# Side-chain replacements in a minibinder for Counting factor-associated protein A

The target was Counting factor-associated protein A from Dictyostelium discoideum.

Target sequence: QFISIQKYDFSGNCKNSSDSASSFEASSESAAICMQNDLLSGIVTNEGVCLIFNEVPTTFIISTKGDYIVRSIYDINDNNCQGGIIENKAIEIDECFVECADDYHGSTYLFSTETSLNYPSNTFMEISYNGECDGQWKTSFNYLQYYIVNKCNVAHEIETHTFSVGCNSTSSWVSEYAGEVCTVEPTVTTSYPIVDNCGDLDNSNFIDYCNI

Starting binder sequence: MDEKTFVRIQLYRIIEKLAEKYGNTVEQAIAWLKNSGFSAKQQVRVLQSFHIQFPYLFSAEEKEADRIAMKMTDDELKEVFAGI

Folding the sequences together gives this model.
Amino acid sequence: QFISIQKYDFSGNCKNSSDSASSFEASSESAAICMQNDLLSGIVTNEGVCLIFNEVPTTFIISTKGDYIVRSIYDINDNNCQGGIIENKAIEIDECFVECADDYHGSTYLFSTETSLNYPSNTFMEISYNGECDGQWKTSFNYLQYYIVNKCNVAHEIETHTFSVGCNSTSSWVSEYAGEVCTVEPTVTTSYPIVDNCGDLDNSNFIDYCNI
Amino acid sequence: MDEKTFVRIQLYRIIEKLAEKYGNTVEQAIAWLKNSGFSAKQQVRVLQSFHIQFPYLFSAEEKEADRIAMKMTDDELKEVFAGI
């Protein structure tokens, strides 16, 4: 079973929501909207797999329990998830919610489960996987992270920063902007080659894929 | 400053910033990365994925060093990571 974590354009109101505990519980239904056209980026991962590459330094397992997706966080040096769980974070399946950074900024998320691998077109994707790239990444990946190309993303940990992701067959890039919207002229654009690094790893492999 | 030394310094700073973001020591983050079983090139790819995920966190020099490291050979990167 796959776990899908989708990030959407912010649709809520974070005023007076500085209590951080609410960011992992059901959001106000009138404040959170997760519409397809507002999708910015996402992560797809496998249930129950010890993931050692998602947020350095973090080691975790994502699982389902009833109507909830639970992320169980382990010690960063527990690279096979055999030790004690440090923290559990539970999020209701198929409930659109807002995680606030401050009174005016946040992100809107939808956590879901899927029986098949799904990801949108028009994306830049980074895939961490085990096994051979050509035949097995779709069935052996640890996680798949994607960004809808040319969509404006808010860097909400530092308000007033935005960025967009682009790619073509040879390169990916991130353009940063000095404001709450992606203006015509970015302040910085950083480009990376698309590199296929397949087939020579013990535990995982990484590829970039421009799915346009 | 030679290119390998520049890259080494900047990759260390990237790891340091990631450790701080998640409340870990830099030594914990280095150990996490090195104990991953990944090659030096794969370790650079891991750091690059966070650079894309959190572009606001890293300086121009750190981004440039990451771009340079992605073009290095495995032998060059092994030398870089030996000093980290």

All structures and effects on binding were computed, and none has been tested by experiment.

## The central helix and its flanks

Consider first valine in place of the binder's Ile52 and threonine in place of Arg67. The pair was predicted to hurt binding relative to the starting design, the initial baseline. Ile52, on helix 3, had rested against the target's Tyr147 and Val174, while Arg67, on helix 4, had touched target Tyr192 and hydrogen-bonded to the Ser191 backbone. The shorter side chains may have fallen out of reach, but the variant could not be placed reliably.

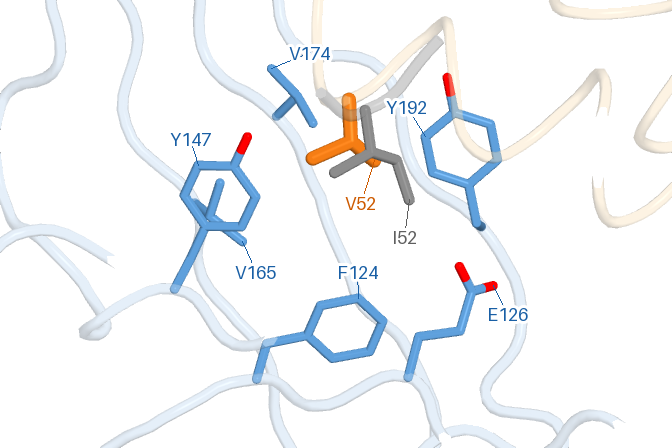
Valine in place of Ile52 near target Tyr147 and Val174, with the old side chain gray, the new one orange and target residues blue. Only one of the repeated predictions is pictured each time, with dashes for its possible hydrogen bonds; the text goes by what most predictions agree on, which may be fewer bonds.

With asparagine in place of Tyr22 and histidine in place of Phe38, the modeled binder probably held the target less firmly. Tyr22, on helix 1, had covered the target's Val56 and Pro57, and the loop residue Phe38 had met target Phe53, Ser204 and Phe206. More polar groups may suit these largely hydrophobic patches poorly, although no dependable structure emerged.

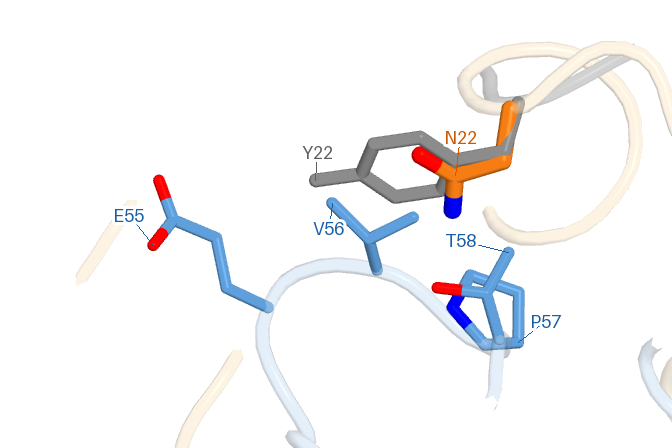
Asparagine in place of Tyr22, near target Val56 and Pro57.

Methionine in place of Gln28 and tyrosine in place of Gln48 signaled a predicted loss of affinity. The glutamines, on helices 2 and 3, had touched the target's Ile76 and Tyr192, respectively. The new arrangement was too uncertain to explain the loss.

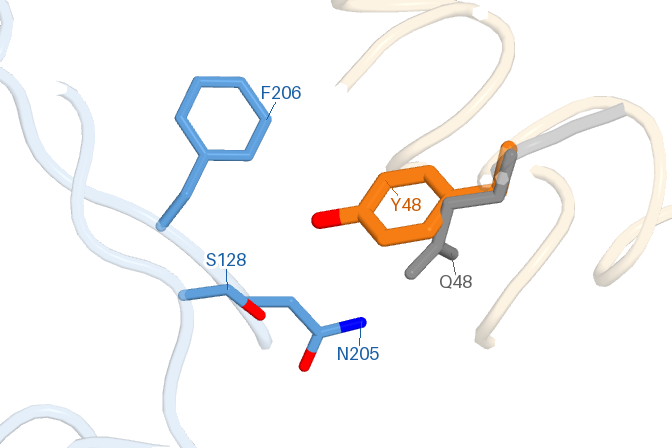
Tyrosine in place of Gln48 near target Ser128, Asn205 and Phe206, with the old binder overlaid on the new pose.

Next came arginine in place of Gln48 and glutamate in place of Asp74. They were predicted to help binding greatly, and the variant became the baseline. Arg48 kept the contact with target Tyr192 and added salt bridges to Glu126 and Asp208, acidic target residues whose charge a neutral glutamine could not balance. Position 74, on helix 5, had no lasting target contact before or after, so arginine was the likelier cause, though it was not tested alone.

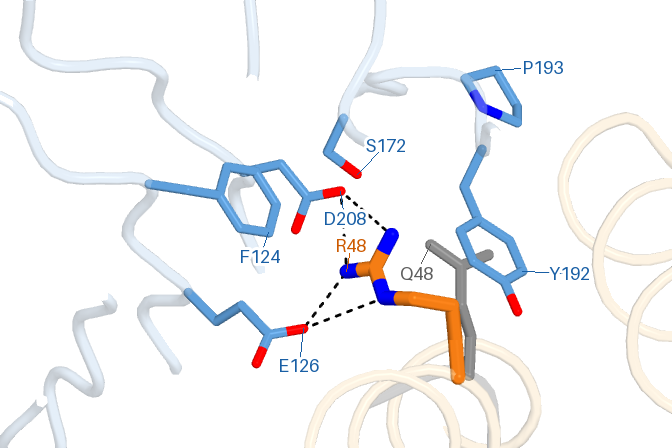
Arginine in place of Gln48, near target Glu126, Tyr192 and Asp208.

## Around the rim of the site

With histidine in place of Phe54 and glutamate in place of Asp75, the binder was expected to hold about as firmly, and the baseline stood. In the loop after helix 3, Phe54 had leaned on the target's His156 and Glu157. Histidine kept the Glu157 contact and added a hydrogen bond to it, but binder Phe38 lost target Phe206, perhaps offsetting that gain. Position 75 made no steady contact.

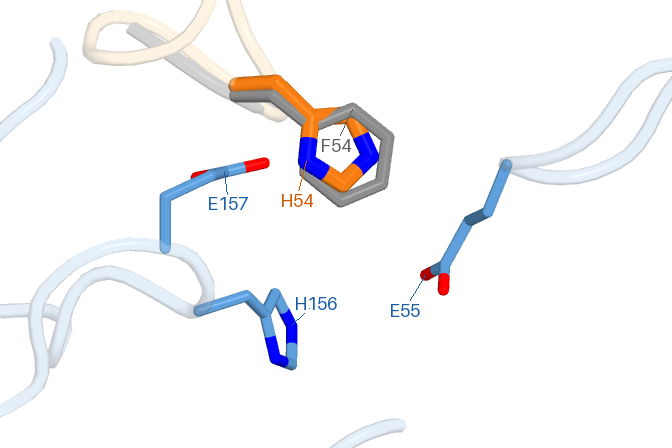
Histidine in place of Phe54, near target His156 and Glu157.

For tyrosine in place of Met70 and leucine in place of Lys71, the prediction was lower affinity. Both original helix 4 residues had lain against the target's Pro193. Tyrosine met target Tyr192 and Val195 instead, and leucine only grazed the proline, suggesting that the flexible, unbranched chains had fitted it better.

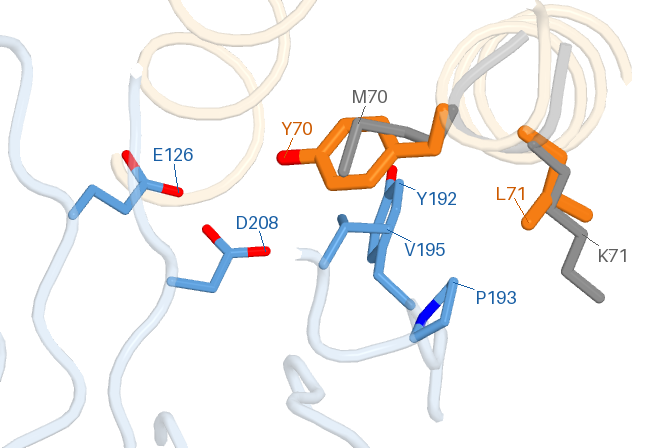
Tyrosine in place of Met70 and leucine in place of Lys71, near target Tyr192, Pro193 and Val195.

Take tyrosine in place of Lys41 and valine in place of His51, both on helix 3. Predicted binding suffered greatly. Lys41 had only brushed the target, and Tyr41 found target Leu201. Val51, however, lost the histidine's hydrogen bond to target Tyr192 and most of its packing there. Other replacements at position 41 were tolerated in some variants, making the loss of His51 the more plausible cause.

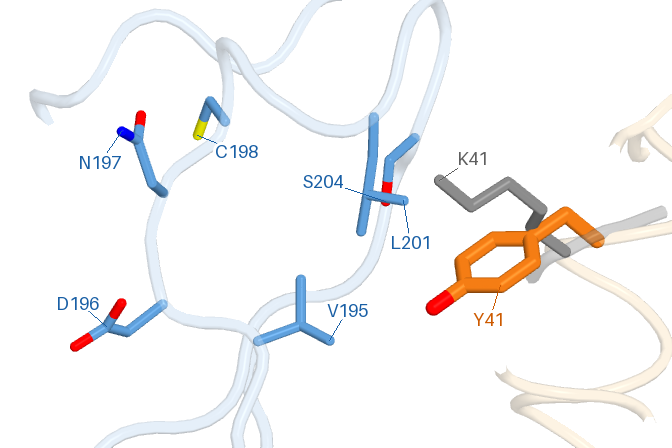
Tyrosine in place of Lys41, near target Asn197 and Leu201.

With arginine in place of both Tyr22 and Trp32, the modeled binder held less firmly. Arg22 exchanged a hydrogen bond to the target's Glu55 backbone for one to Asn54 and left Val56. Arg32, on helix 2, hydrogen-bonded to target Thr59 and the Ile76 backbone but left Pro57. The new polar contacts apparently did not repay the lost aromatic packing.

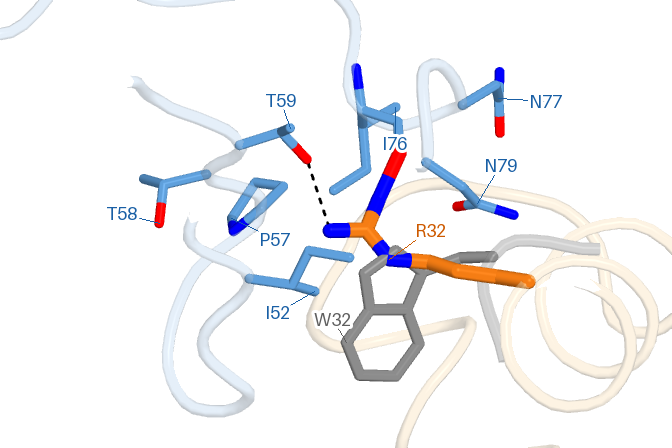
Arginine in place of Trp32, near target Pro57, Thr59 and Ile76.

Threonine in place of Gln28 and isoleucine in place of Phe54 signaled a large predicted loss of affinity. Thr28 sat more closely against the target's Ile76, but Ile54 gave up target His156 and Glu157 and scarcely reached Ala155. A branched aliphatic chain may be a poor substitute for a flat ring here.

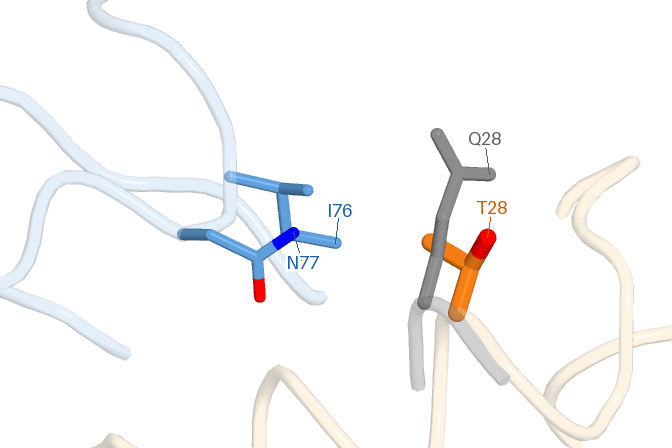
Threonine in place of Gln28, near target Ile76 and Asn77.

Another variant carried glutamine in place of Lys41 and tyrosine in place of Phe54. Predicted binding hardly changed, and neither was kept. Gln41 settled against the target's Phe206, while Tyr54 retained the contact with target Glu157, consistent with a preference for a ring at position 54.

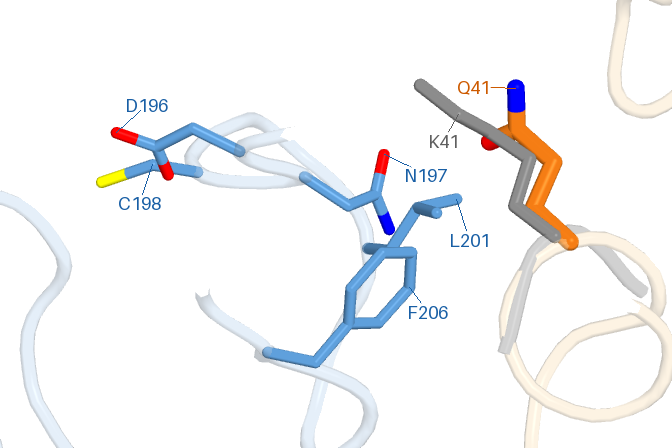
Glutamine in place of Lys41, near target Asn197 and Phe206.

With alanine in place of Lys41 and glutamine in place of Arg67, the binder was computed to hold about as firmly, leaving the baseline unchanged. Alanine, like lysine, only skimmed the target. Gln67 kept target Tyr192 and added contact with Thr190 and a hydrogen bond to the Ser191 backbone. Packing lost by the binder's Phe50 and Ile52 may have canceled any benefit.

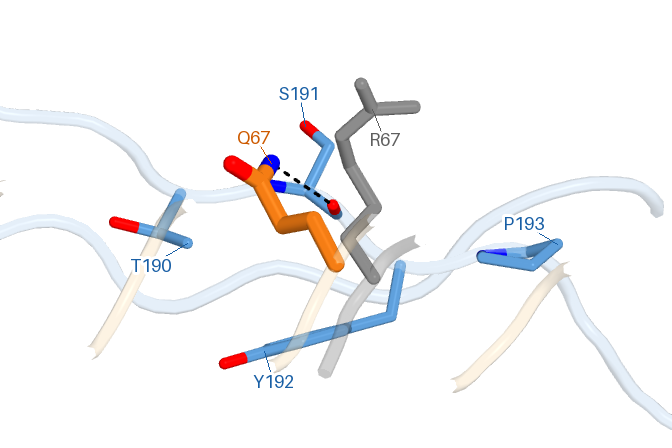
Glutamine in place of Arg67, near target Thr190, Ser191 and Tyr192.

## The loop after helix 3

For asparagine in place of Lys41 and phenylalanine in place of Pro55, the prediction was a steep fall in affinity. Pro55 had nestled among the target's Phe163, Val174 and Glu176. Proline is compact and restrains the backbone, and phenylalanine offers neither property, but the complex was too uncertain to confirm this explanation.

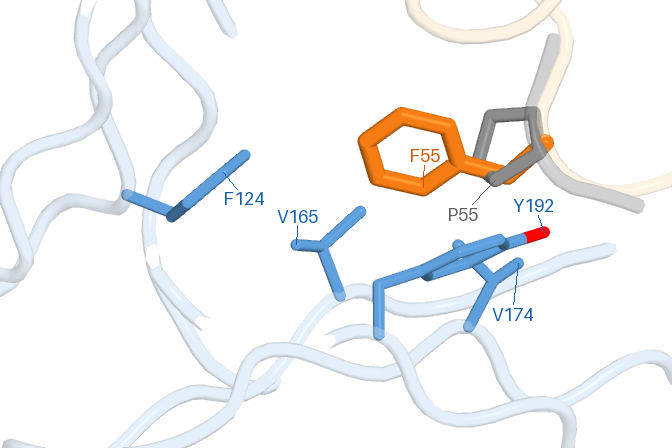
Phenylalanine in place of Pro55 near target Phe124, Val165 and Val174, with the old binder overlaid on the new pose.

Consider arginine in place of Phe50 and lysine in place of Pro55. They were predicted to hurt binding severely, and no trustworthy pose resulted. Phe50, on helix 3, had rested on the target's Asn54 and Glu55. Although both positions lay beside target glutamates, flexible cations apparently could not stand in for the original rings.

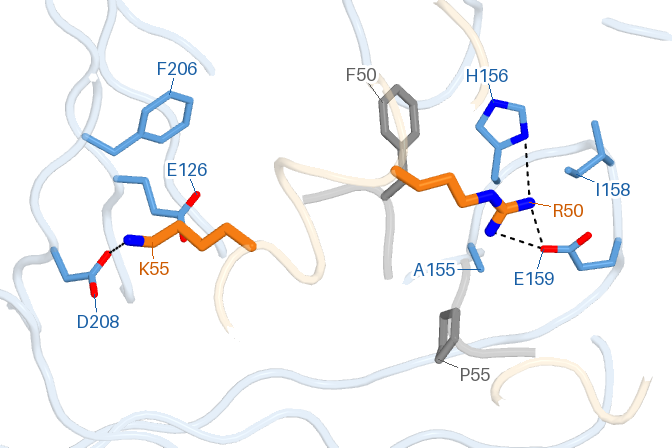
Arginine in place of Phe50 and lysine in place of Pro55, shown with target Glu126, Glu159 and Asp208.

With phenylalanine in place of both Tyr22 and Tyr56, the modeled binder held far less firmly, although only hydroxyl groups had been removed. Tyr22 had hydrogen-bonded to the target backbone at Glu55, and Tyr56 at Thr162 and Tyr177. The phenylalanines kept some packing but lost these bonds, suggesting that one or both hydroxyls helped anchor the binder.

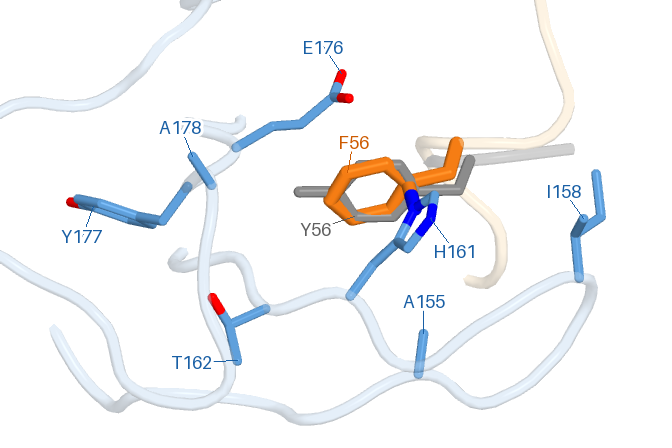
Phenylalanine in place of Tyr56, near target His161, Thr162, Glu176 and Tyr177.

Valine in place of Pro55 and threonine in place of Tyr56 pointed to a large loss of computed affinity. Tyr56 had spanned the target's Ala155, Glu157, Ile158, His161 and Glu176, a surface that threonine was probably too small to cover. Valine may also have reshaped the loop, though the new contacts could not be established.

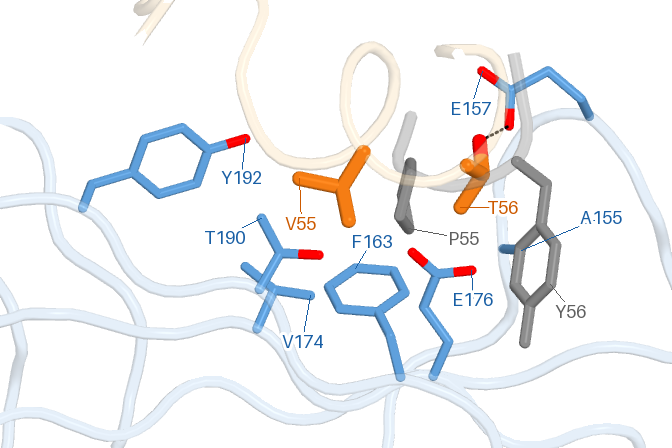
Valine in place of Pro55 and threonine in place of Tyr56, near target Glu157, Phe163 and Glu176.

## The contact faces of helices 2 and 4

Take serine in place of Ala31 and leucine in place of Asp66. The pair was predicted to help binding and entered the baseline. Ala31 had only grazed the target's Asn77, whereas serine hydrogen-bonded to it. Asp66 had lacked a steady partner, whereas leucine laid a hydrophobic side chain against target Tyr192. Either contact, or both, could explain the gain.

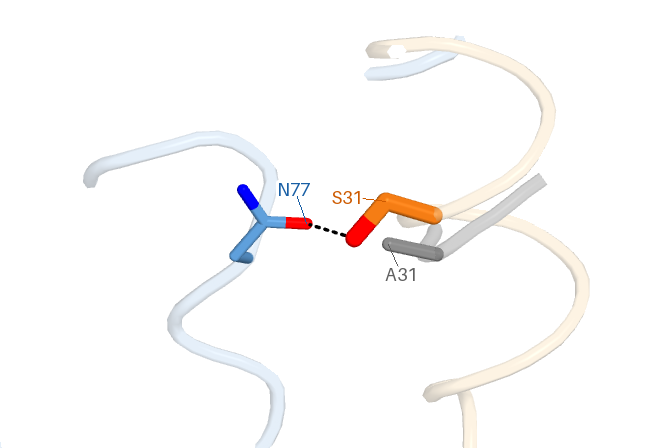
Serine in place of Ala31, beside target Asn77.

With histidine in place of Phe54 and glutamine in place of Arg67, the binder was expected to hold more firmly, and both were carried forward. In this baseline the old residues had made only glancing contacts. His54 hydrogen-bonded to the target's Glu157, while Gln67 lay against target Thr190 and Tyr192 and bonded to the Ser191 backbone. Each replacement had appeared earlier in a neutral variant, so their value seemed to depend on their pairing or surroundings.

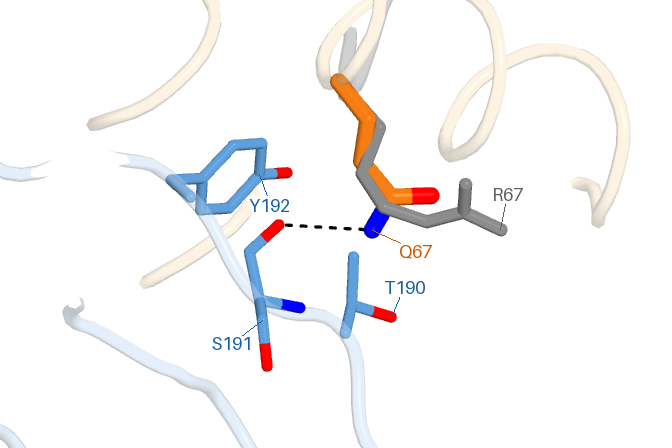
Glutamine in place of Arg67, beside target Thr190, Ser191 and Tyr192.

Isoleucine in place of Trp32 and glutamate in place of Gln42 signaled little change in predicted affinity and were not kept. Ile32 lost the tryptophan's hydrogen bond to the target's Thr58 backbone but retained Pro57 and Ile76 and reached Phe53. Glu42, on helix 3, preserved a hydrogen bond to target Ser128 and added bonds to Ser204 and the Asn205 backbone. Gains and losses appeared to balance.

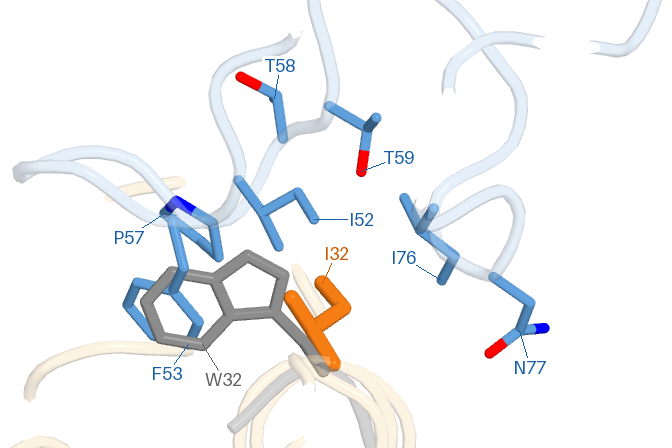
Isoleucine in place of Trp32, near target Phe53, Pro57 and Ile76.

Now consider alanine in place of Trp32 and serine in place of Phe38. Predicted binding stayed about the same, and the baseline stood. Even alanine touched the target's Phe53, Pro57 and Ile76, while the binder's Leu18 and Leu33 closed onto that phenylalanine, perhaps compensating for the missing bulk. Ser38 traded packing on target Ile52 for a hydrogen bond to the Asn203 backbone.

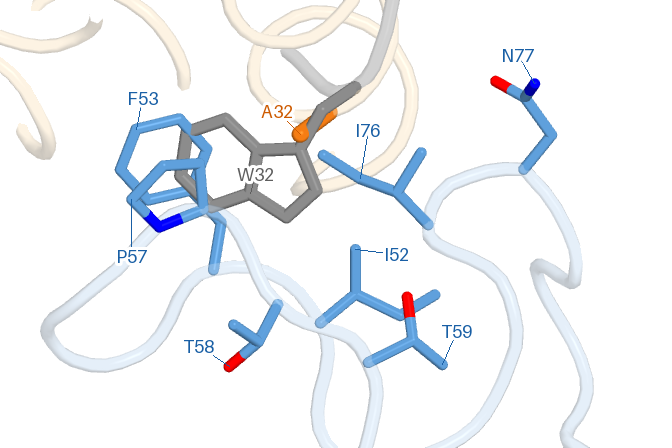
Alanine in place of Trp32, near target Phe53, Pro57 and Ile76.

## The interface as a whole

The best design carried Ser31, Arg48, His54, Leu66, Gln67 and Glu74, and was predicted to bind far better than the start.

Final binder sequence: MDEKTFVRIQLYRIIEKLAEKYGNTVEQAISWLKNSGFSAKQQVRVLRSFHIQHPYLFSAEEKEALQIAMKMTEDELKEVFAGI

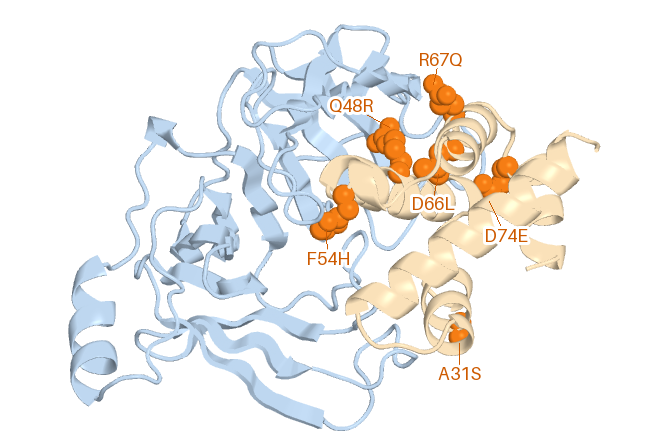
The final complex, with the target pale blue, the binder pale orange and side chains that differ from the start as orange spheres.

The predictions favored arginine at binder position 48, facing the target's Glu126 and Asp208, and a cluster around target Tyr192 made of the binder's His51, Leu66, Gln67 and Met70. Nearby they favored the binder's hydrophobic Ile52, a ring at 54 (preferably histidine, when paired with Gln67), a compact Pro55 and a Tyr56 able to hydrogen-bond to the target backbone. On the other flank they favored Tyr22 and a small hydrogen-bonding residue at 31. Because replacements came in pairs, these individual preferences remain inferences.

Binder positions 32, 38, 41 and 42 accepted some quite different side chains. The changes to avoid, as modeled, were replacing Pro55, stripping the hydroxyls from Tyr22 and Tyr56 together, putting branched aliphatic residues at 51 or 54, and setting arginines against the hydrophobic patch around the target's Pro57.